The binder covers a largely helical patch of CutA1, a bacterial divalent ion tolerance protein, where tyrosine, proline and leucine side chains lie among acidic groups, bordered by strand and loop residues. The binder is a nanobody of 120 residues.

Target sequence: MVVLTTTDSEDVAAELASGLVAAGLAACVQIGGPVRSLYRWEGEVKDEREWQLWIKTTYERLPEVNRHIEREHPYEVPEVLALPVLAGSEAYLDWVSEQTAR

Starting nanobody: EVQLVESGGGLVQPGGSLRLSCTTSTSISSINAFGWYRQAPGKQRELVASIAGEIFTHYADSMKGRFTISRDNARNTVFLEMNNLTTEDTAVYYCNALRWDPRGGLDEYWGQGTQVTVSS

Co-folded model of the target and the binder:
Amino acid sequence: MVVLTTTDSEDVAAELASGLVAAGLAACVQIGGPVRSLYRWEGEVKDEREWQLWIKTTYERLPEVNRHIEREHPYEVPEVLALPVLAGSEAYLDWVSEQTAR
Amino acid sequence: EVQLVESGGGLVQPGGSLRLSCTTSTSISSINAFGWYRQAPGKQRELVASIAGEIFTHYADSMKGRFTISRDNARNTVFLEMNNLTTEDTAVYYCNALRWDPRGGLDEYWGQGTQVTVSS
């Protein structure tokens, strides 16, 4: 599983990423950005700089990852997308499972 | 609220096969992903297999090649086909479902479990 979320602060992205890895909820979190986000919110088109989090995790941790983001993410309605992995190298996927095992 | 009911467990000889079923109380198309877990006496519950959407399957290493997860939308049912069973597969098997709430929460649902016993 890959979970994608975004924030408007690199420092907040680093805090979220650190918390997920430290809790064993993610094997790896890659922080990308800045990206330019254009979207409509409350009748206005927003044009913002954001940082993406690419969270490498598993099916069994997904509820806890989502709960962690809900608590720690500063947005009222944070982007949280769960992306299933069609395929990957066996060694990498095994490593992700080992690092997120309870 | 989603209700999950497992069936198809029972006693089987080593080398045998079983198919477990998990029937949902709501349309299966409204549920984002399913998992099968098992728990042997004195052990922690472990993921056996999962399916996200229609085709994105994952299996624990020890189950690869022996177990198959699938779904039948018309029957609101998720299956676990288990082949070449050994006594180490003896456990209670649980169906699990994940559904994204429109408000952003991820809801998790569990069945009551079905016993699988592999014995001579």

Every structure here, and every effect on binding, is a computed judgment from modelling the interface, not a measurement. Numbering runs sequentially along each chain, without an antibody scheme. Each step edits the parent sequence, the best nanobody so far.

Step 1. What does F56M/A97V, in CDR2 and CDR3, do?

Prediction: The calculation disfavors it, and the parent sequence stays. M56 lies against target loop residues P84 and L86, as the phenylalanine did, while V97 loses alanine's faint contact with target Y59. Either edit could be responsible.

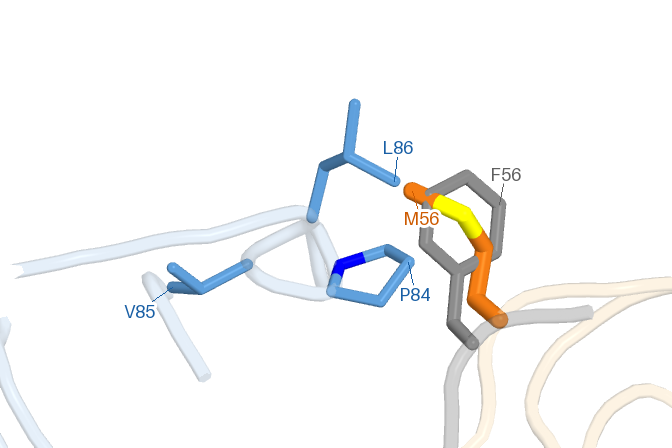
F56M beside target P84, V85 and L86, with the old side chain gray, the new one orange and target residues blue. Only one of the repeated predictions is pictured each time, with dashes for its possible hydrogen bonds; the description keeps to bonds found in a majority of the models.

Step 2. How does A33G/A52V, in CDR1 and CDR2, fare?

Prediction: Computed affinity rises, and both edits are carried forward. Position 33 trades side-chain packing against target Y59 for a backbone hydrogen bond to it, and the larger V52 reaches Y59 as well as target P84. Binder F34 gains a backbone hydrogen bond to Y59 too, and binder K64 a salt bridge with target E90. Removing a methyl group may let the tyrosine settle against CDR1, though neither edit is tested alone.

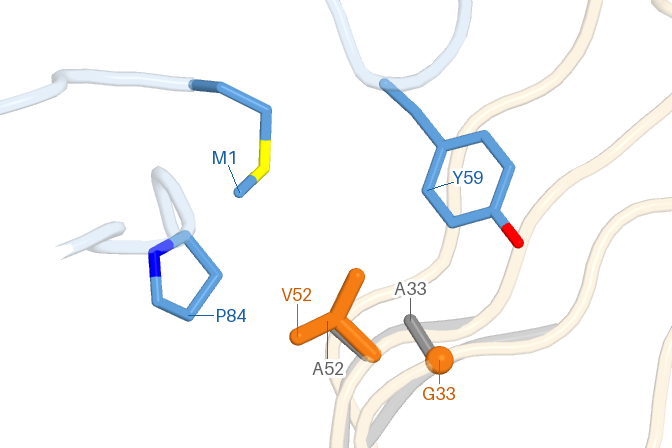
A52V and A33G with target M1, Y59 and P84.

Step 3. What follows from F56G in CDR2?

Prediction: The edit is predicted to be advantageous and joins the parent sequence. Glycine only grazes target P84 and L86, where the ring used to rest. Binder V52 now reaches target M1, and binder W100 exchanges packing against target N66 and V80 for a hydrogen bond to N66 and contact with target A82. Losing the ring perhaps lets the nanobody seat better elsewhere.

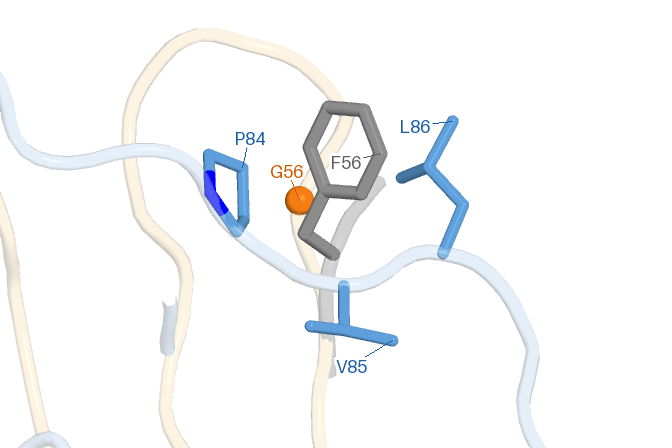
F56G with target P84, V85 and L86.

Step 4. What about V52Y/G56A, both in CDR2?

Prediction: Modelled affinity is essentially unchanged, so the parent sequence stands. Y52 meets the same target residues as valine, M1, Y59 and P84, and A56 rests on P84. Elsewhere, gains and losses may cancel: for example, binder K64 adds a salt bridge to target D94, while binder W100 loses its hydrogen bond to target N66.

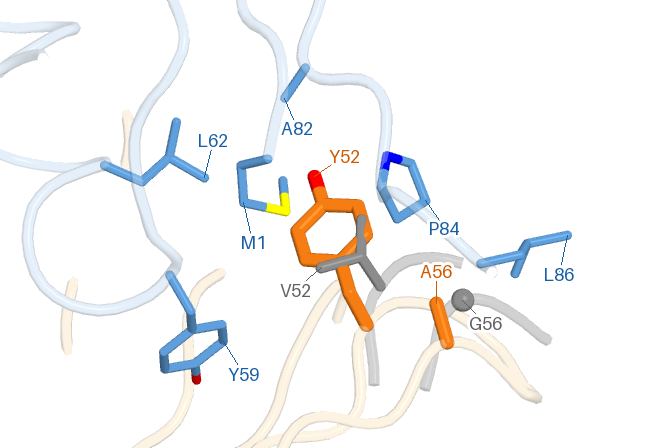
V52Y and G56A among target M1, Y59, L62, A82, P84 and L86.

Step 5. What is the effect of F34L/N96I, in CDR1 and CDR3?

Prediction: The pair is strongly disfavored by the calculation and is dropped. In the parent sequence, the F34 backbone and N96 both hydrogen-bond to target Y59; the variant has no reliable placement. Isoleucine lacks asparagine's polar amide, a plausible cause, although F34L may contribute.

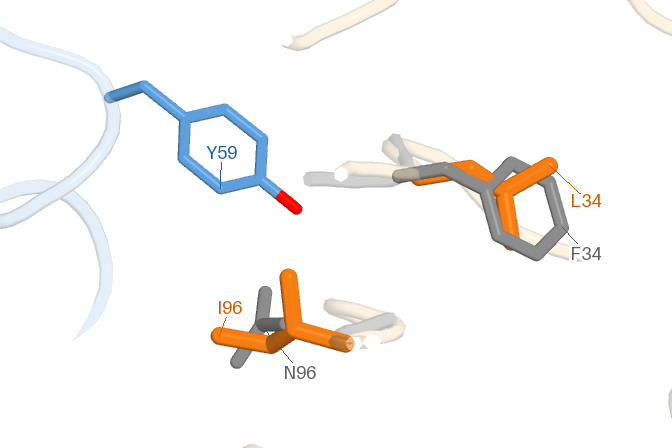
F34L and N96I near target Y59, with the variant laid onto the parent's pose.

Step 6. And F34M by itself?

Prediction: This CDR1 edit is predicted to be tolerated, with no real gain, and is not kept. M34 preserves the hydrogen bond to target Y59, presumably because a backbone bond does not need the aromatic ring. Binder E108 loses contact with target P63 at no evident cost.

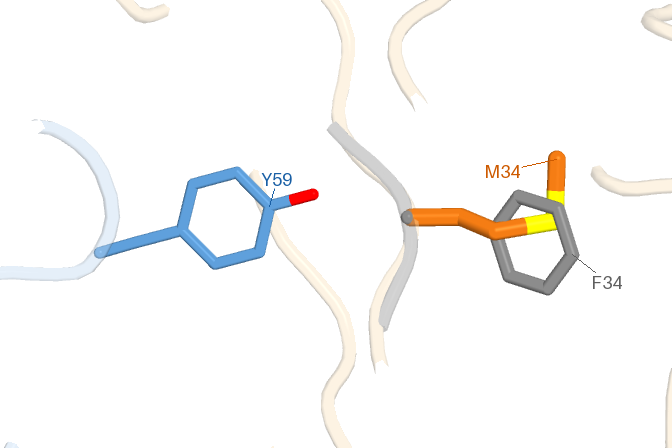
F34M with target Y59.

Step 7. How does the design respond to G35S/G105R, in CDR1 and CDR3?

Prediction: Expected affinity falls steeply, and neither edit is retained. The backbones of G35 and G105 had hydrogen-bonded to target Y59 and E70, respectively, and the new complex is too uncertain to read. Glycine permits close backbone approach, which either added side chain might obstruct.

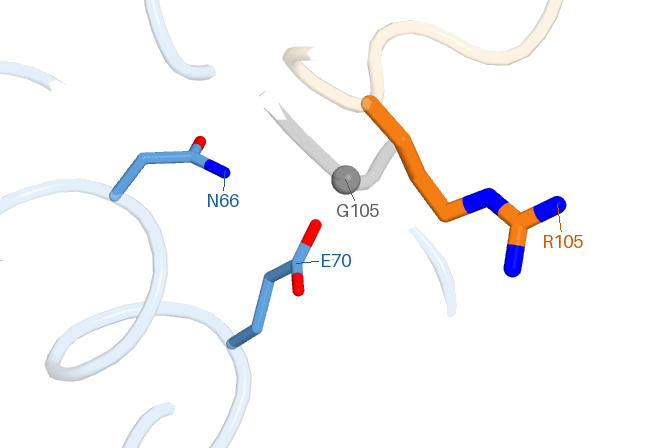
G105R near target N66 and E70.

Step 8. What comes of V52I/E108D, in CDR2 and CDR3?

Prediction: The pair is predicted to be damaging and is set aside. I52 keeps valine's contacts with target M1, Y59 and P84, but the shorter D108 no longer reaches target P63, and binder W100 leaves target A82. Similar losses were tolerated in steps 4 and 6, so the contacts do not clearly explain this result.

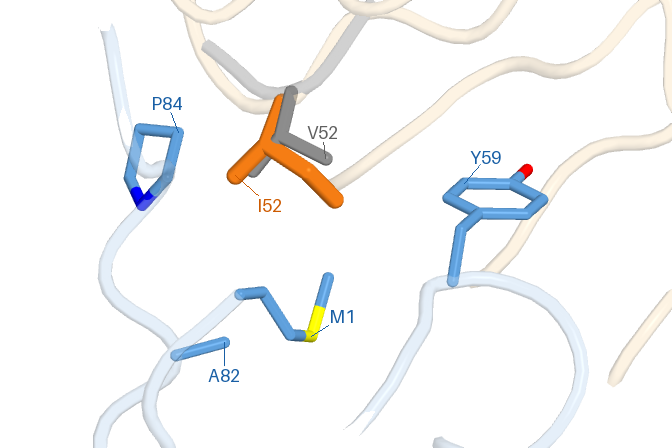
V52I with target M1, Y59, A82 and P84.

Step 9. What do two tyrosines, G35Y/G105Y, do?

Prediction: The calculation heavily disfavors them, leaving the parent sequence in place. The glycines supplied backbone hydrogen bonds to target Y59 and E70, whereas the variant finds no dependable binding position. Aromatic rings may be too bulky where the backbone approaches so closely.

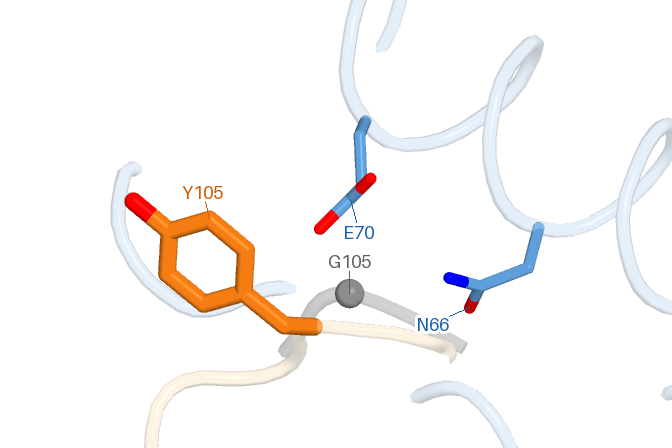
G105Y near target N66 and E70, with the variant overlaid on the parent's pose.

Step 10. Where does G35V/G104H, in CDR1 and CDR3, lead?

Prediction: Computed affinity drops sharply, and the edits are discarded. G35 and G104 bonded through their backbones to target Y59 and N66; no trustworthy arrangement emerges for their replacements. Serine, tyrosine and valine at 35 all accompany large losses, suggesting little room there, but each came with a second glycine edit.

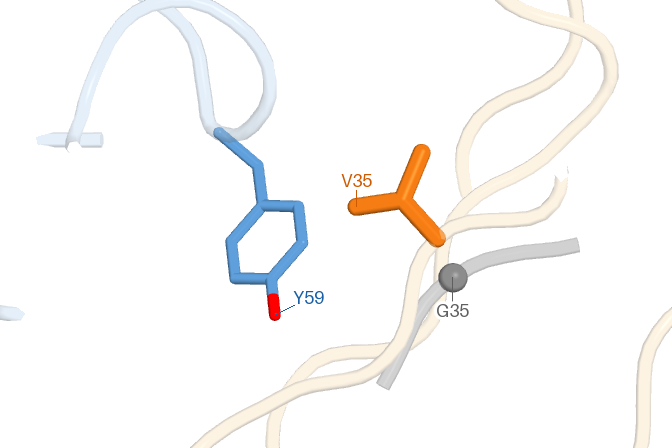
G35V beside target Y59.

Step 11. How about S50R/G104L, in CDR2 and CDR3?

Prediction: This is predicted to be severely damaging and is not carried forward. Small S50 sat against target Y59, and the G104 backbone bonded to target N66. The variant's contacts cannot be assigned. Arginine could crowd the tyrosine, or leucine could distort CDR3.

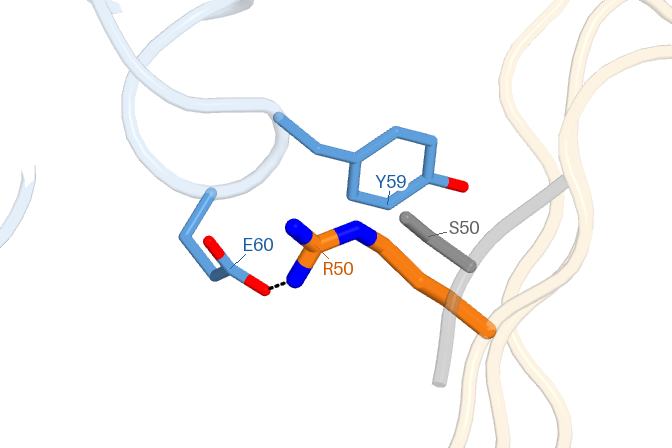
S50R with target Y59 and E60.

Step 12. What happens with L98I/G105T in CDR3?

Prediction: Modelled affinity holds about level, and the parent sequence is unchanged. I98 still contacts target Y59 but gives up target L62 and P63. T105 keeps the backbone hydrogen bond to target E70 and adds another, as its hydroxyl allows, while binder W100 gains packing against target N66. These changes may offset one another, and position 105 evidently need not be glycine.

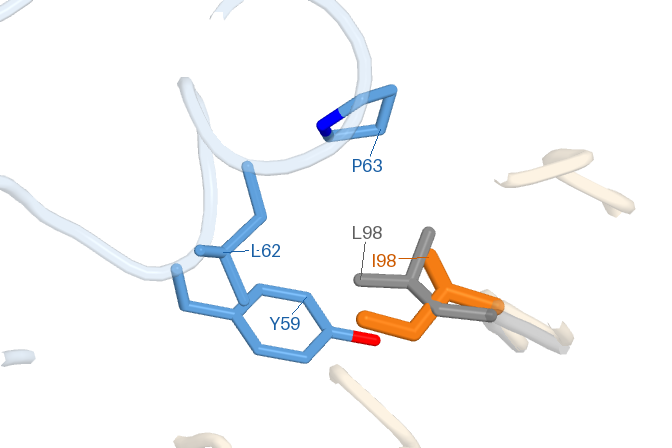
L98I with target Y59, L62 and P63.

Step 13. What does S50F/L106F, in CDR2 and CDR3, bring?

Prediction: Expected affinity falls a long way, so neither edit stays. S50 lay against target Y59, and L106 against the target helix at L62, P63 and N66. With both rings present, the nanobody cannot be placed with confidence, possibly because one or both sites are overfilled.

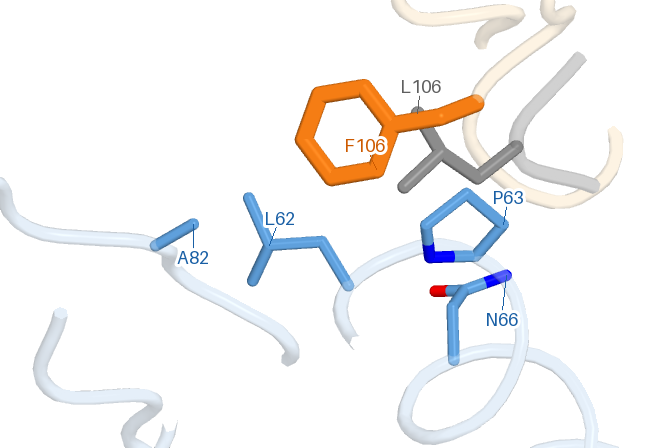
L106F near target L62, P63, N66 and A82.

Step 14. How does N32D/D107N, in CDR1 and CDR3, compare?

Prediction: The pair is favored by the calculation and enters the parent sequence. Neither position touches the target consistently, before or after, so contacts do not explain the gain. Moving a negative charge between the loops might influence their shapes.

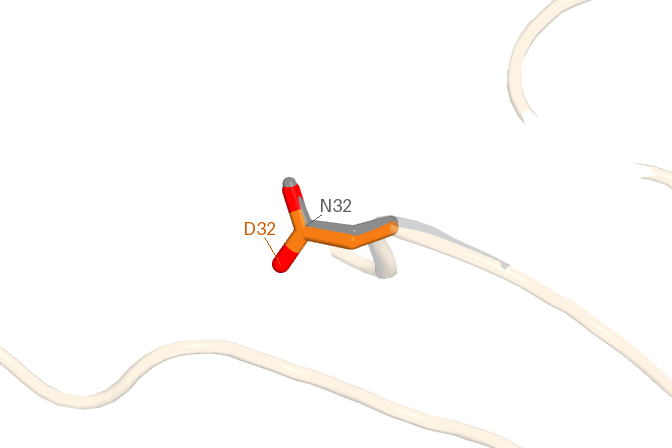
N32D, with no target residue close enough to draw.

Step 15. What results from S50K/I55M in CDR2?

Prediction: The calculation strongly disfavors it, and the parent sequence remains. S50 and I55 rested against target Y59 and L86, respectively; the variant's orientation is unresolved. Lysine, like arginine and phenylalanine, may be too large for position 50, though none was tried alone.

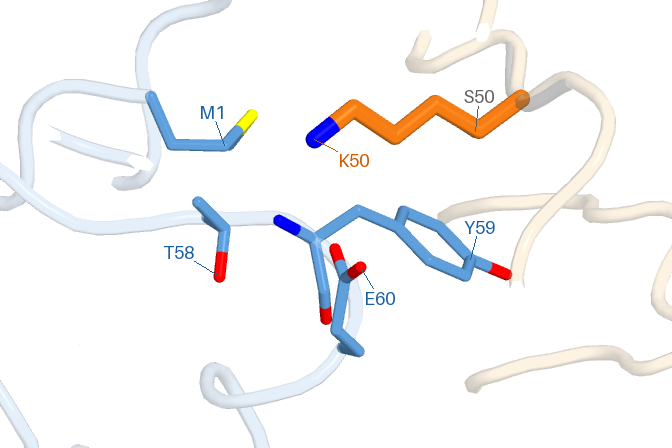
S50K near target M1, T58, Y59 and E60, with the variant laid onto the parent's pose.

Step 16. What does N96F in CDR3 do alone?

Prediction: It is predicted to be highly damaging and is rejected. N96 hydrogen-bonded to target Y59, and with phenylalanine no convincing complex forms. Together with step 5, this suggests that the site needs a compact polar side chain.

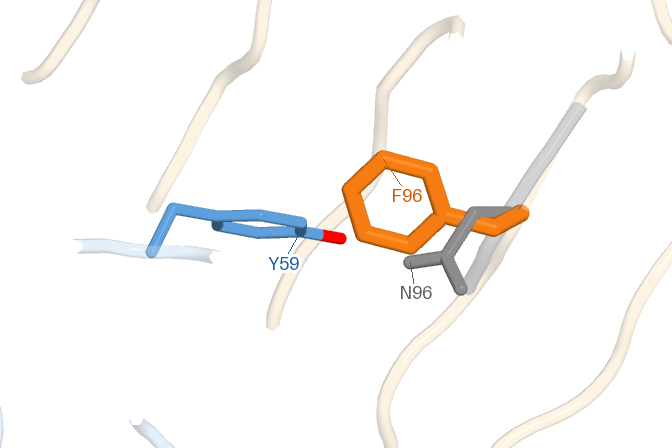
N96F beside target Y59, with the variant overlaid on the parent's pose.

The best design comes from step 14 and carries N32D/A33G/A52V/F56G/D107N. The calculation favors it far above the start and models its interface with confidence.

Final nanobody: EVQLVESGGGLVQPGGSLRLSCTTSTSISSIDGFGWYRQAPGKQRELVASIVGEIGTHYADSMKGRFTISRDNARNTVFLEMNNLTTEDTAVYYCNALRWDPRGGLNEYWGQGTQVTVSS

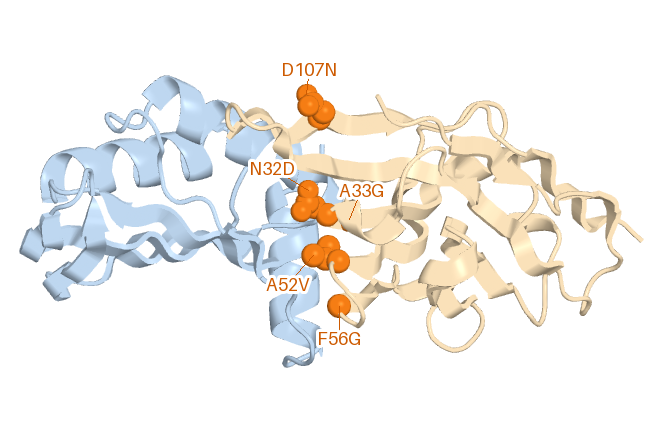
The whole final complex, with the target pale blue, the binder pale orange and side chains that differ from the start as orange spheres.

Against this target, the predictions favor a close-fitting cradle for its Y59. The binder backbone at 33 to 35 and the polar N96 provide hydrogen bonds, while binder Y37, L47, S50, V52 and L98 pack around the tyrosine. The favored pattern has glycine at 33 and 35, a small residue at 50, a hydrophobic or aromatic one at 52, and little or no side chain at 56. Position 34 accepts methionine as well as phenylalanine.

Along the target helix, the predictions favor aliphatic residues at binder 98 and 106, with binder W100 and G104 hydrogen-bonding to target N66. Position 105 bonds to target E70 as glycine, or as threonine alongside L98I, and binder K64 pairs with target E90. The models argue most directly against replacing N96 with a bulky nonpolar residue. On evidence from paired edits only, they also argue against enlarging 35, 50 or 104, and against very large side chains at 105 or 106.